# Nanobody substitutions at the surface of a phytocyanin domain

The target was a phytocyanin domain-containing protein from Pteridaceae.

Target sequence: MEGGLPFLVLLLNLYVGLSAASTFKVGGDAGWALNVDMQAWADSQRFYPGDVLEFDYNKEAHDVVEVTEEGFERCTAEDAIATFRSGADRIALQTESTRYFICSVPGHCPAGMKVRIQTV

Starting nanobody, numbered sequentially along the chain: DVQLVESGGGLVQPGGSLRLSCAASGRTLSDYATGWFRQAPGKEREFVVAITNKGITVDAVSLEGRFTISRDNAKNTVYLQINSLRPEDTAVYYCASEGDNDKGYYSEEDEYDYWGQGTLVTVSS

Predicted starting complex, target first:
């Protein structure tokens, strides 16, 4: 009986070559908003390099500011790393890291509009 | 004098890909945010994608991830890779470098003080 080995090699090459990046809407169905448990949303899944965050929000009401860990804990954008306000931002998770995002509108971050994203 | 020169535009078929280049002189692009904007005939100029001085990227959700920015620091050049081209991508594409008062939002034109002349991309129908 001939011919079994070539099919196994082909299947292994296809399996090894696959990679899938996922896109996550921050805050789930509610989006980037007040009264969403953002950290519970983030903690319910895993993030890998190549994944993308989508921030969907009313640009008249919110922004998206990437901050340091200290800025996250103190809810300040004083040392902002990057600032966005399109209402529909895609932000790539390029490497293993921990990244921190807040809304800088006064009162919003202290009210819970913040999220820590760990990429593994 | 800061100058930005876009190149790489042309006529392409739907479903194709194209890479635009933005070569800079008069400043080191890795010290600033660089953005790509586009203006289709009869429309306002719109944000496409930006890269910060730290290499963080952001793009518009409406473009469905088809537009990717990268930077080559050795060549002082920023690129725009456009994939899965569609007729509605027909536009003049502009490279822009942020101003010295870096307090605005990267998706907004007023964050950028230096603009190239633009390069035309035409997607046949």
């Amino acid at each position: 009986m001939e011919g079994g080995l070539p099919f196994l090699v082909l299947l292994l090459n296809l399996y090894v070559g696959l990679s899938a990046a996922s896109t996550f809407k921050v805050g789930g169905d509610a989006g980037w908003a007040l009264n969403v448990d953002m950290q519970a949303w983030a903690d319910s899944q895993r993030f890998y390099p190549g994944d993308v965050l989508e921030f969907d929000y009313n640009k008249e009401a919110h922004d998206v500011v990437e901050v340091t860990e200290e800025g996250f804990e103190r809810c300040t954008a004083e040392d902002a790393i990057a600032t966005f306000r399109s209402g529909a931002d895609r932000i790539a998770l390029q490497t293993e890291s921990t990244r921190y995002f807040i809304c800088s509108v006064p009162g919003h971050c202290p009210a819970g509009m913040k999220v820590r994203i760990q990429t593994v | 004098d800061v100058q930005l020169v876009e190149s790489g535009g042309g006529l392409v078929q739907p479903g194709g890909s194209l890479r635009l280049s933005c070569a800079a002189s008069g400043r080191t692009l890795s010290d600033y945010a660089t953005g790509w904007f586009r203006q289709a005939p009869g429309k306002e100029r719109e944000f496409v994608v930006a890269i910060t001085n730290k290499g963080i990227t952001v793009d518009a959700v409406s473009l469905e991830g088809r537009f990717t920015i990268s930077r080559d620091n050795a060549k002082n050049t920023v690129y725009l890779q456009i994939n899965s081209l569609r007729p509605e991508d027909t536009a003049v594409y502009y490279c822009a470098s942020e101003g010295d008062n870096d307090k605005g939002y990267y998706s907004e034109e007023d964050e950028y003080d230096y603009w190239g002349q633009g390069t035309l991309v035409t997607v046949s129908s």

All structures and binding outcomes here were predicted by a model, and none was measured experimentally.

## CDR3 along the target strand

The first candidate carried Y106T in CDR3 and, by the model, was about as likely to bind as the starting design, which remained the baseline. Binder Tyr106 had rested against target Ala82 and Phe84 and formed a main-chain hydrogen bond with target Thr83. Threonine kept that bond and the Phe84 contact, gave up Ala82, and added a hydrogen bond to the Thr83 backbone. The aromatic ring therefore seemed dispensable, perhaps because backbone pairing does not require it.

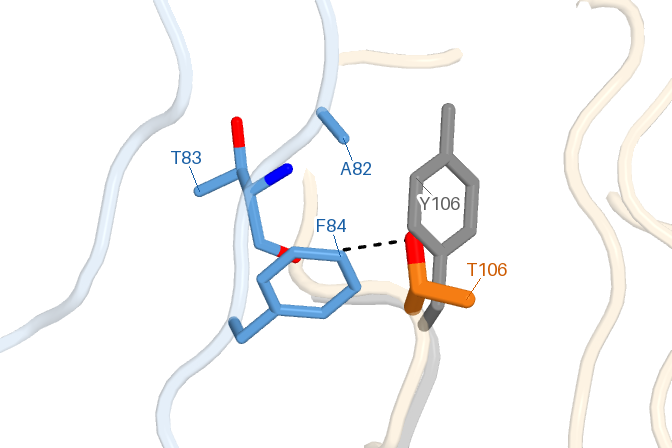
Y106T beside target Ala82, Thr83 and Phe84, with the old side chain in gray, the new one in orange and target residues in blue. The close-ups each come from a single predicted structure, whose polar contacts are dashed; the discussion ignores those that don't recur across predictions.

Combining G104S and E108G in CDR3 made predicted binding far less likely. In the baseline, the backbone of binder Gly104 hydrogen-bonded to target Thr83, and binder Glu108 formed a salt bridge with target Arg85. The candidate could not be placed reliably on the target. Removing the carboxylate ruled out that salt bridge, and serine may have restricted the loop backbone, but the two effects were not separated.

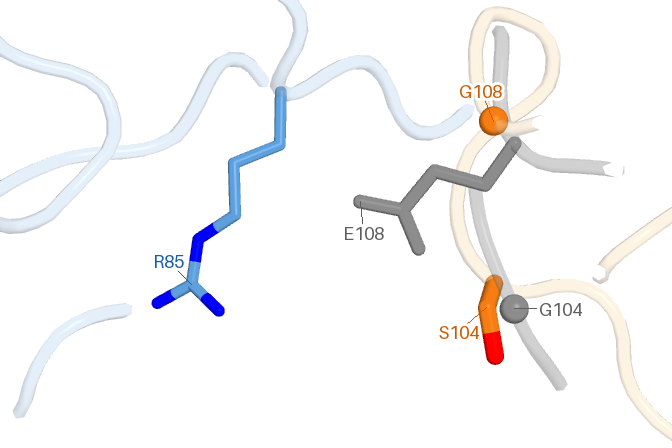
G104S and E108G, shown with target Arg85.

With Y105V alone, the nanobody was much less likely to bind in the model. Tyr105 of CDR3 had hydrogen-bonded to target Asp63 while lying against that residue and the strand formed by Thr83, Phe84 and Arg85. No dependable complex emerged for valine, whose short, nonpolar side chain could not donate the hydrogen bond and probably could not span this patch.

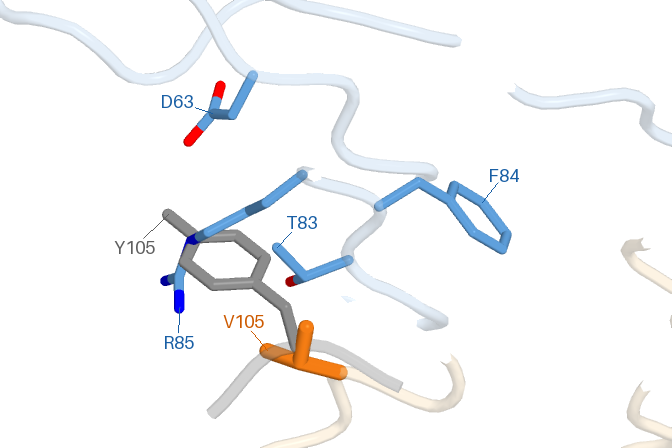
Y105V among target Asp63, Thr83, Phe84 and Arg85.

The next candidate paired T57A in CDR2 with Y105F, and the model judged it far less likely to bind. Binder Thr57 had only grazed target Arg90, Ile91, Ala92 and Gln94. Phenylalanine preserved the ring at position 105 but lacked the hydroxyl suited to target Asp63, and the binding geometry became uncertain. This suggested that the hydroxyl mattered, although T57A could have contributed.

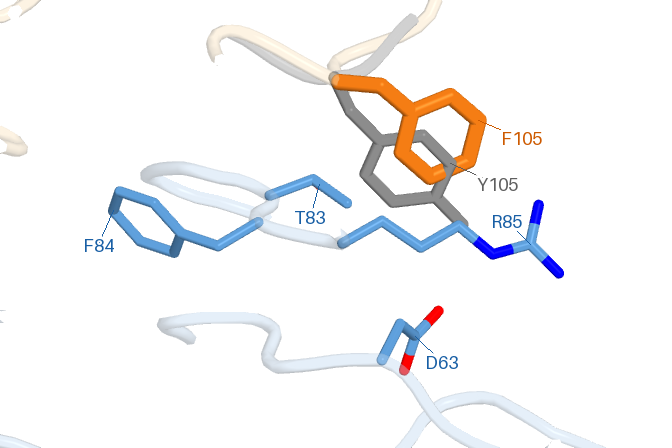
Y105F with target Asp63 and the Thr83 to Arg85 segment.

## The CDR2 contact surface

V58L in CDR2 together with E108R in CDR3 left the design far less likely to bind, according to the model. Binder Val58 had fitted against target Phe84 and Asp89, while binder Glu108 had paired with target Arg85. Arginine would have brought positive charge toward Arg85, and leucine may have been too long for the valine site. Without a reliable structure, neither explanation could be checked.

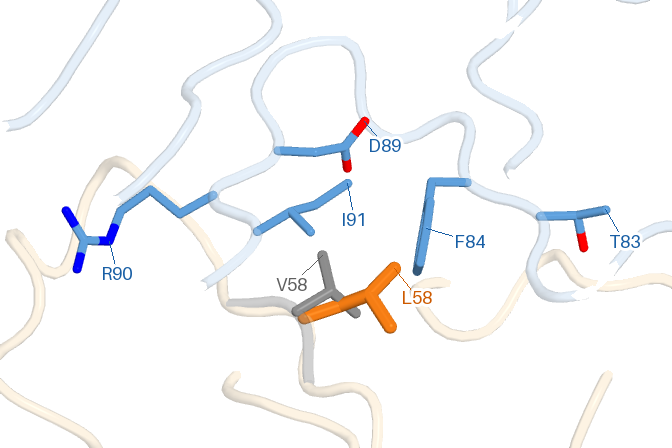
V58L superposed on the baseline pose, near target Phe84, Asp89 and Ile91.

The model rated a candidate with G55Q and V58F, both in CDR2, much less likely to bind. The backbone of binder Gly55 had hydrogen-bonded to target Gln94, and binder Val58 had provided compact packing against target Phe84 and Asp89. Both replacements added considerable bulk, so crowding was a plausible cause, but the predicted arrangement was too uncertain to show it.

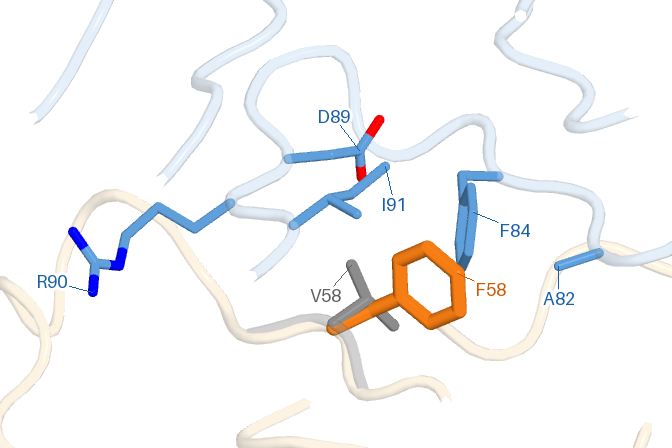
V58F overlaid on the baseline pose, with target Ala82, Phe84, Asp89 and Ile91.

D59E, a single CDR2 substitution, made binding far less likely in the prediction. Binder Asp59 had engaged target Arg90 through a main-chain hydrogen bond, close packing and a salt bridge. Glutamate retained the charge, yet gave no trustworthy complex. Since it differs by only a methylene group, the site appeared sensitive to side-chain length.

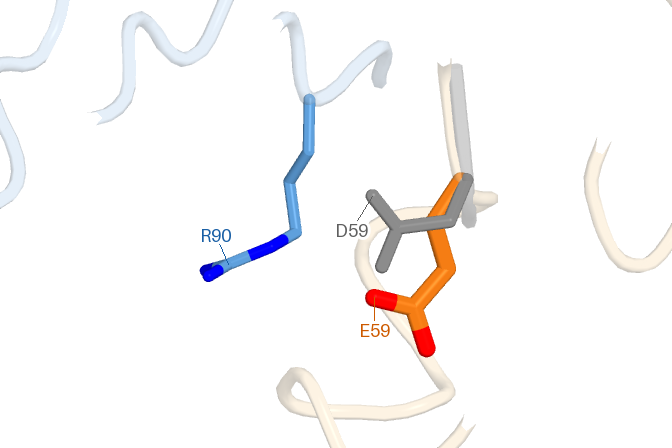
D59E opposite target Arg90.

## The middle of CDR3

K103F in CDR3 produced a candidate that was more likely to bind, by the model, and it became the baseline. Binder Lys103 had made no consistent contact with the target, whereas phenylalanine settled against target Thr83. The gain probably came from exchanging a flexible, charged side chain for a ring that could cover part of a strand already held by neighboring binder residues.

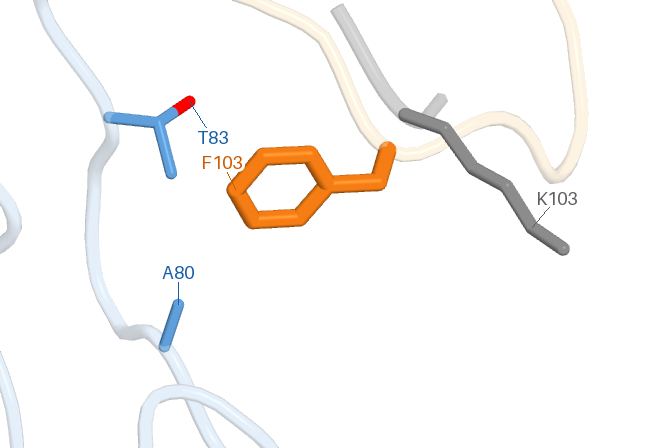
K103F near target Ala80 and Thr83.

On this baseline, the CDR3 pair Y105L and Y106L was computed to make binding far less likely. The two binder tyrosines had together covered target Ala82 through Arg85, with Tyr105 also bonding to target Asp63. Leucines offered hydrophobic surface without rings or hydroxyls, and no clear binding mode resulted. The earlier single substitutions pointed to position 105 as the likelier cause, though Y106L was not tested alone.

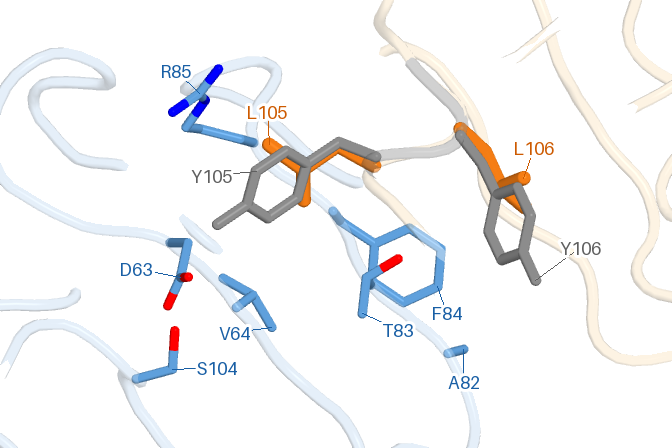
Y105L and Y106L superposed on the baseline pose, beside target Asp63 and Ala82 through Arg85.

A candidate bearing G55F in CDR2 and F103L in CDR3 was much less likely to bind in the model. Binder Gly55 had supplied a backbone hydrogen bond to target Gln94, and binder Phe103 had lain against target Thr83. The new contacts could not be assigned with confidence. A ring in place of glycine may have distorted CDR2, leucine may have covered Thr83 less well, or both.

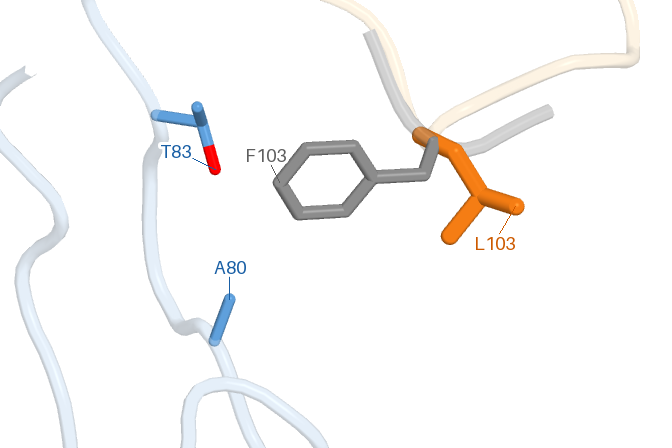
F103L next to target Ala80 and Thr83.

When G104I and Y105S were introduced together in CDR3, modelled binding became far less likely. The original residues had hydrogen-bonded to target Thr83 and Asp63, respectively, and the candidate had no well-defined placement. Serine retained a hydroxyl but presumably lacked the reach and packing surface of tyrosine. Branched isoleucine may also have disfavored the backbone shape that glycine allowed.

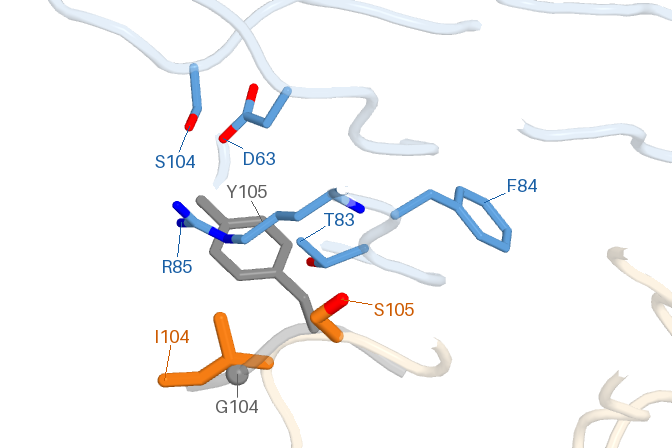
G104I and Y105S with target Asp63, Thr83, Phe84 and Arg85.

## CDR2 and CDR3 across the interface

The CDR2 substitutions I56R and D59Q gave a design that the model considered less likely to bind. Binder Ile56 had made only marginal contacts. Arginine reached target Glu66, Ile81 and Arg99, forming a salt bridge with Glu66 but approaching the like charge of Arg99. Binder Gln59 kept the main-chain bond to target Arg90 without the packing or salt bridge, and the bond from binder Gly55 to target Gln94 disappeared. The new ion pair apparently did not offset these combined costs.

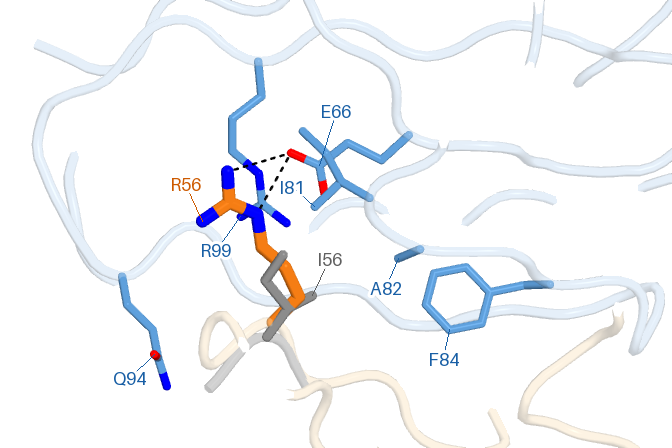
I56R among target Glu66, Ile81 and Arg99.

With S107T and E108L in CDR3, the candidate was predicted to be far less likely to bind. Binder Ser107 had touched target Ser86 and hydrogen-bonded to its backbone, next to the salt bridge between binder Glu108 and target Arg85. No reliable complex was obtained. Threonine preserved a hydroxyl whereas leucine removed the charge, making E108L the more plausible cause.

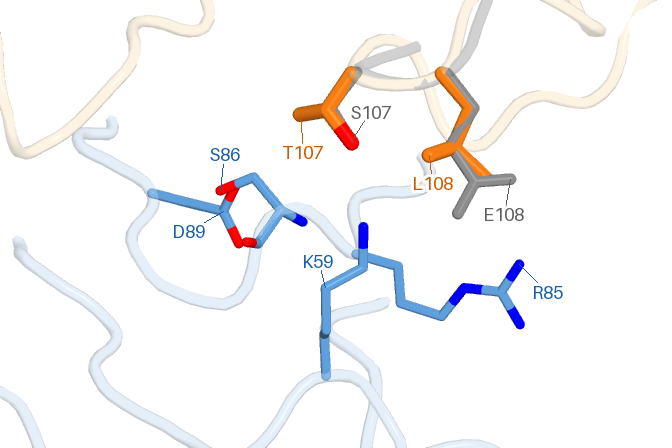
S107T and E108L overlaid on the baseline pose, with target Lys59, Arg85 and Ser86.

Pairing T57S in CDR2 with S107T made the nanobody far more likely to bind, by the model, and both substitutions entered the baseline. Binder Ser57 remained as peripheral as threonine had been. Binder Thr107 contacted target Phe84 as well as Ser86, and its hydrogen bond went to the backbone of target Arg85. The bond from binder Gly55 to target Gln94 was lost, so it was evidently not essential. The added methyl group at position 107 may have improved packing, although its contribution was not isolated from T57S. The result also strengthened the suspicion that E108L had harmed the preceding candidate.

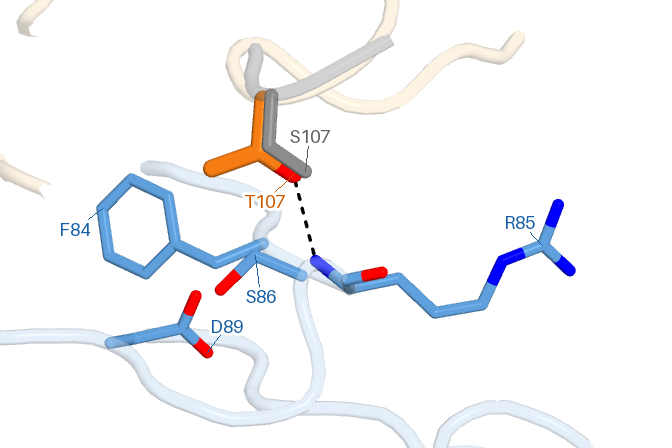
S107T beside target Phe84, Arg85 and Ser86.

T52M in CDR2 was then combined with Y105H in CDR3, and predicted binding was much less likely. Binder Thr52 had only skimmed target Ala82, in contrast to the extensive contacts of binder Tyr105. The model found no convincing orientation for the candidate. Histidine is aromatic and polar but may have been too short to reach target Asp63, while any effect of methionine remained unresolved.

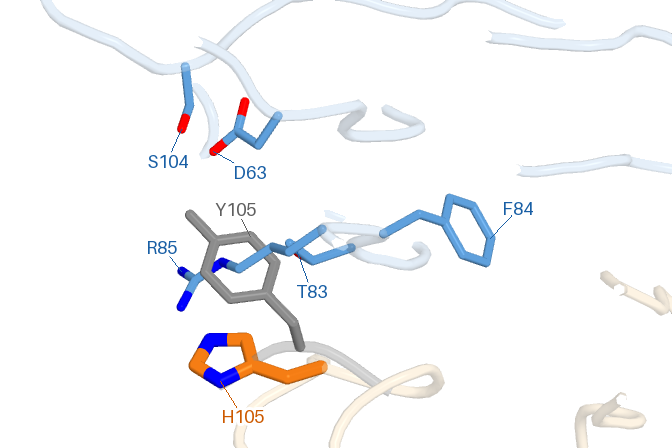
Y105H facing target Asp63, Thr83, Phe84 and Arg85.

The candidate with T52N and S57L, both in CDR2, was more likely to bind in the model and was carried forward as the baseline. Where binder Thr52 had brushed target Ala82, asparagine hydrogen-bonded to the backbone of target Ile81, an interaction well suited to its amide. Binder Leu57 still made only glancing contacts. Nearby, binder Lys54 and Ile56 gained packing against target Ile81, and Ile56 also against target Ala82, while binder Val58 lost a contact with target Ile91. CDR2 seemed to have settled toward Ile81, but neither substitution could be credited alone.

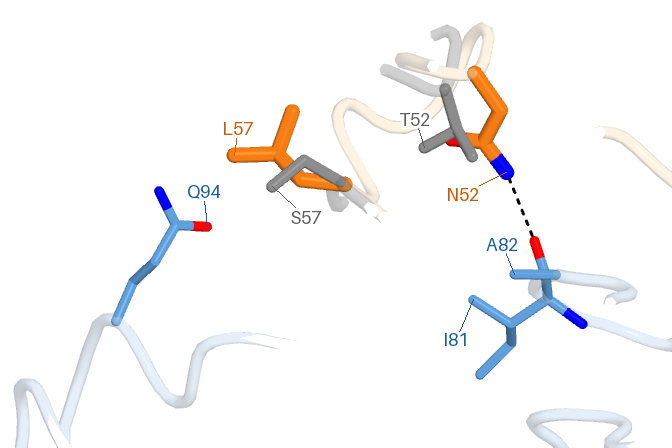
T52N and S57L with target Ile81, Ala82 and Gln94.

By the model, adding G55V and D59E in CDR2 made binding far less likely. Binder Gly55 had by now only a faint contact with target Gln94, and valine had no persistent partner. Binder Glu59 retained the main-chain bond, packing and salt bridge with target Arg90, so the local contacts did not explain the outcome. Elsewhere, binder Val58 lost its contact with target Asp89, binder Thr107 a hydrogen bond to the target Ser86 backbone, and binder Glu108 a salt bridge with target Lys59, all present in this baseline. These losses suggested a wider shift in fit, consistent with the earlier result for D59E alone.

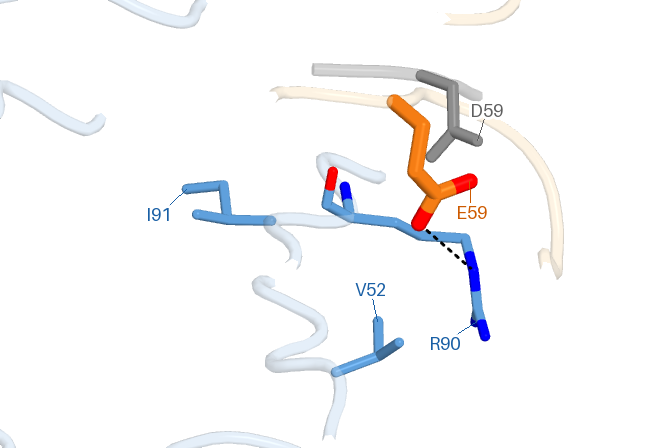
D59E near target Arg90 and Ile91.

Y105H on its own left the nanobody far less likely to bind, according to the model. The hydrogen bond from binder Tyr105 to target Asp63, and its packing along target Thr83 to Arg85, gave way to an uncertain arrangement. Histidine was thus sufficient for a large predicted loss without T52M, supporting the inference that this CDR3 site needed both the length and the hydroxyl of tyrosine.

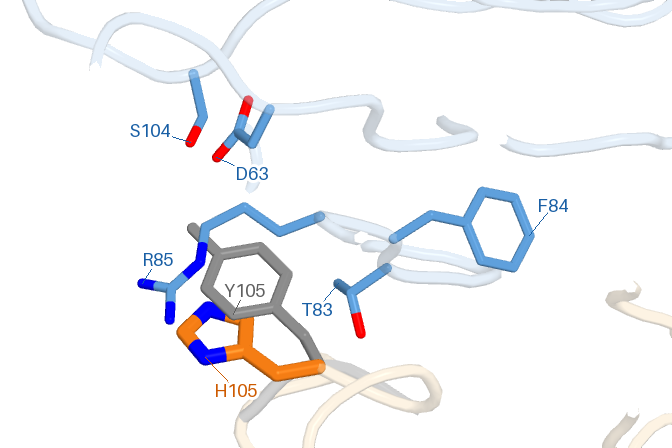
Y105H superposed on the baseline pose, with target Asp63 and Thr83 through Arg85.

## The whole interface

The best design carried T52N, T57L (by way of serine), K103F and S107T. By the model, it was far more likely to bind than the starting nanobody, and its interface was predicted with confidence.

Final sequence: DVQLVESGGGLVQPGGSLRLSCAASGRTLSDYATGWFRQAPGKEREFVVAINNKGILVDAVSLEGRFTISRDNAKNTVYLQINSLRPEDTAVYYCASEGDNDFGYYTEEDEYDYWGQGTLVTVSS

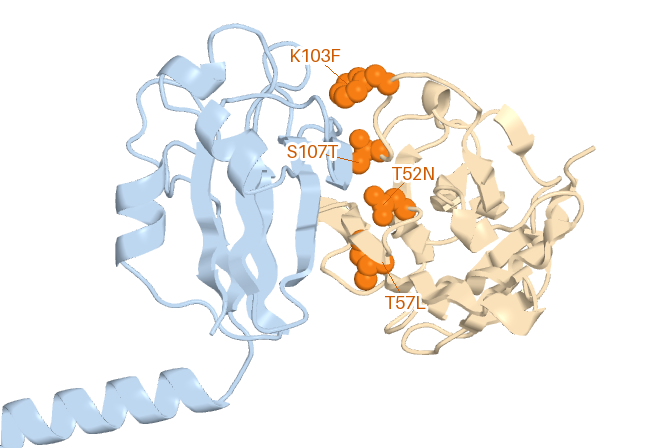
The final complex, with the target in pale blue, the binder in pale orange and side chains that differ from the start as orange spheres.

The predictions favored a binder that paired its backbone with target Thr83, Ala88 and Arg90 and surrounded those bonds with closely fitted side chains. The clearest requirements were tyrosine at binder position 105, spanning target Asp63 and Thr83 to Arg85, and aspartate at binder position 59, facing target Arg90. Glutamate at binder position 108, paired with target Lys59 and Arg85, also appeared preferred, as did a compact valine at 58 and glycines at 55 and 104, although these were changed only in combination. Binder Val61, in the framework, supplied the bond to target Ala88 and packed against target Glu54 and Ala88 to Arg90, but was never varied.

Predicted gains came around this core. Phenylalanine at binder position 103, against target Thr83, helped on its own. Threonine at 107, beside target Phe84 to Ser86, and asparagine at 52, bonded to target Ile81, each belonged to a favorable pair. Binder position 106 accepted tyrosine or threonine, and position 57 accommodated threonine, serine or leucine. The predictions argued against replacing binder Tyr105, lengthening Asp59, removing or reversing the charge of Glu108, or adding bulk at Gly55, Val58 or Gly104.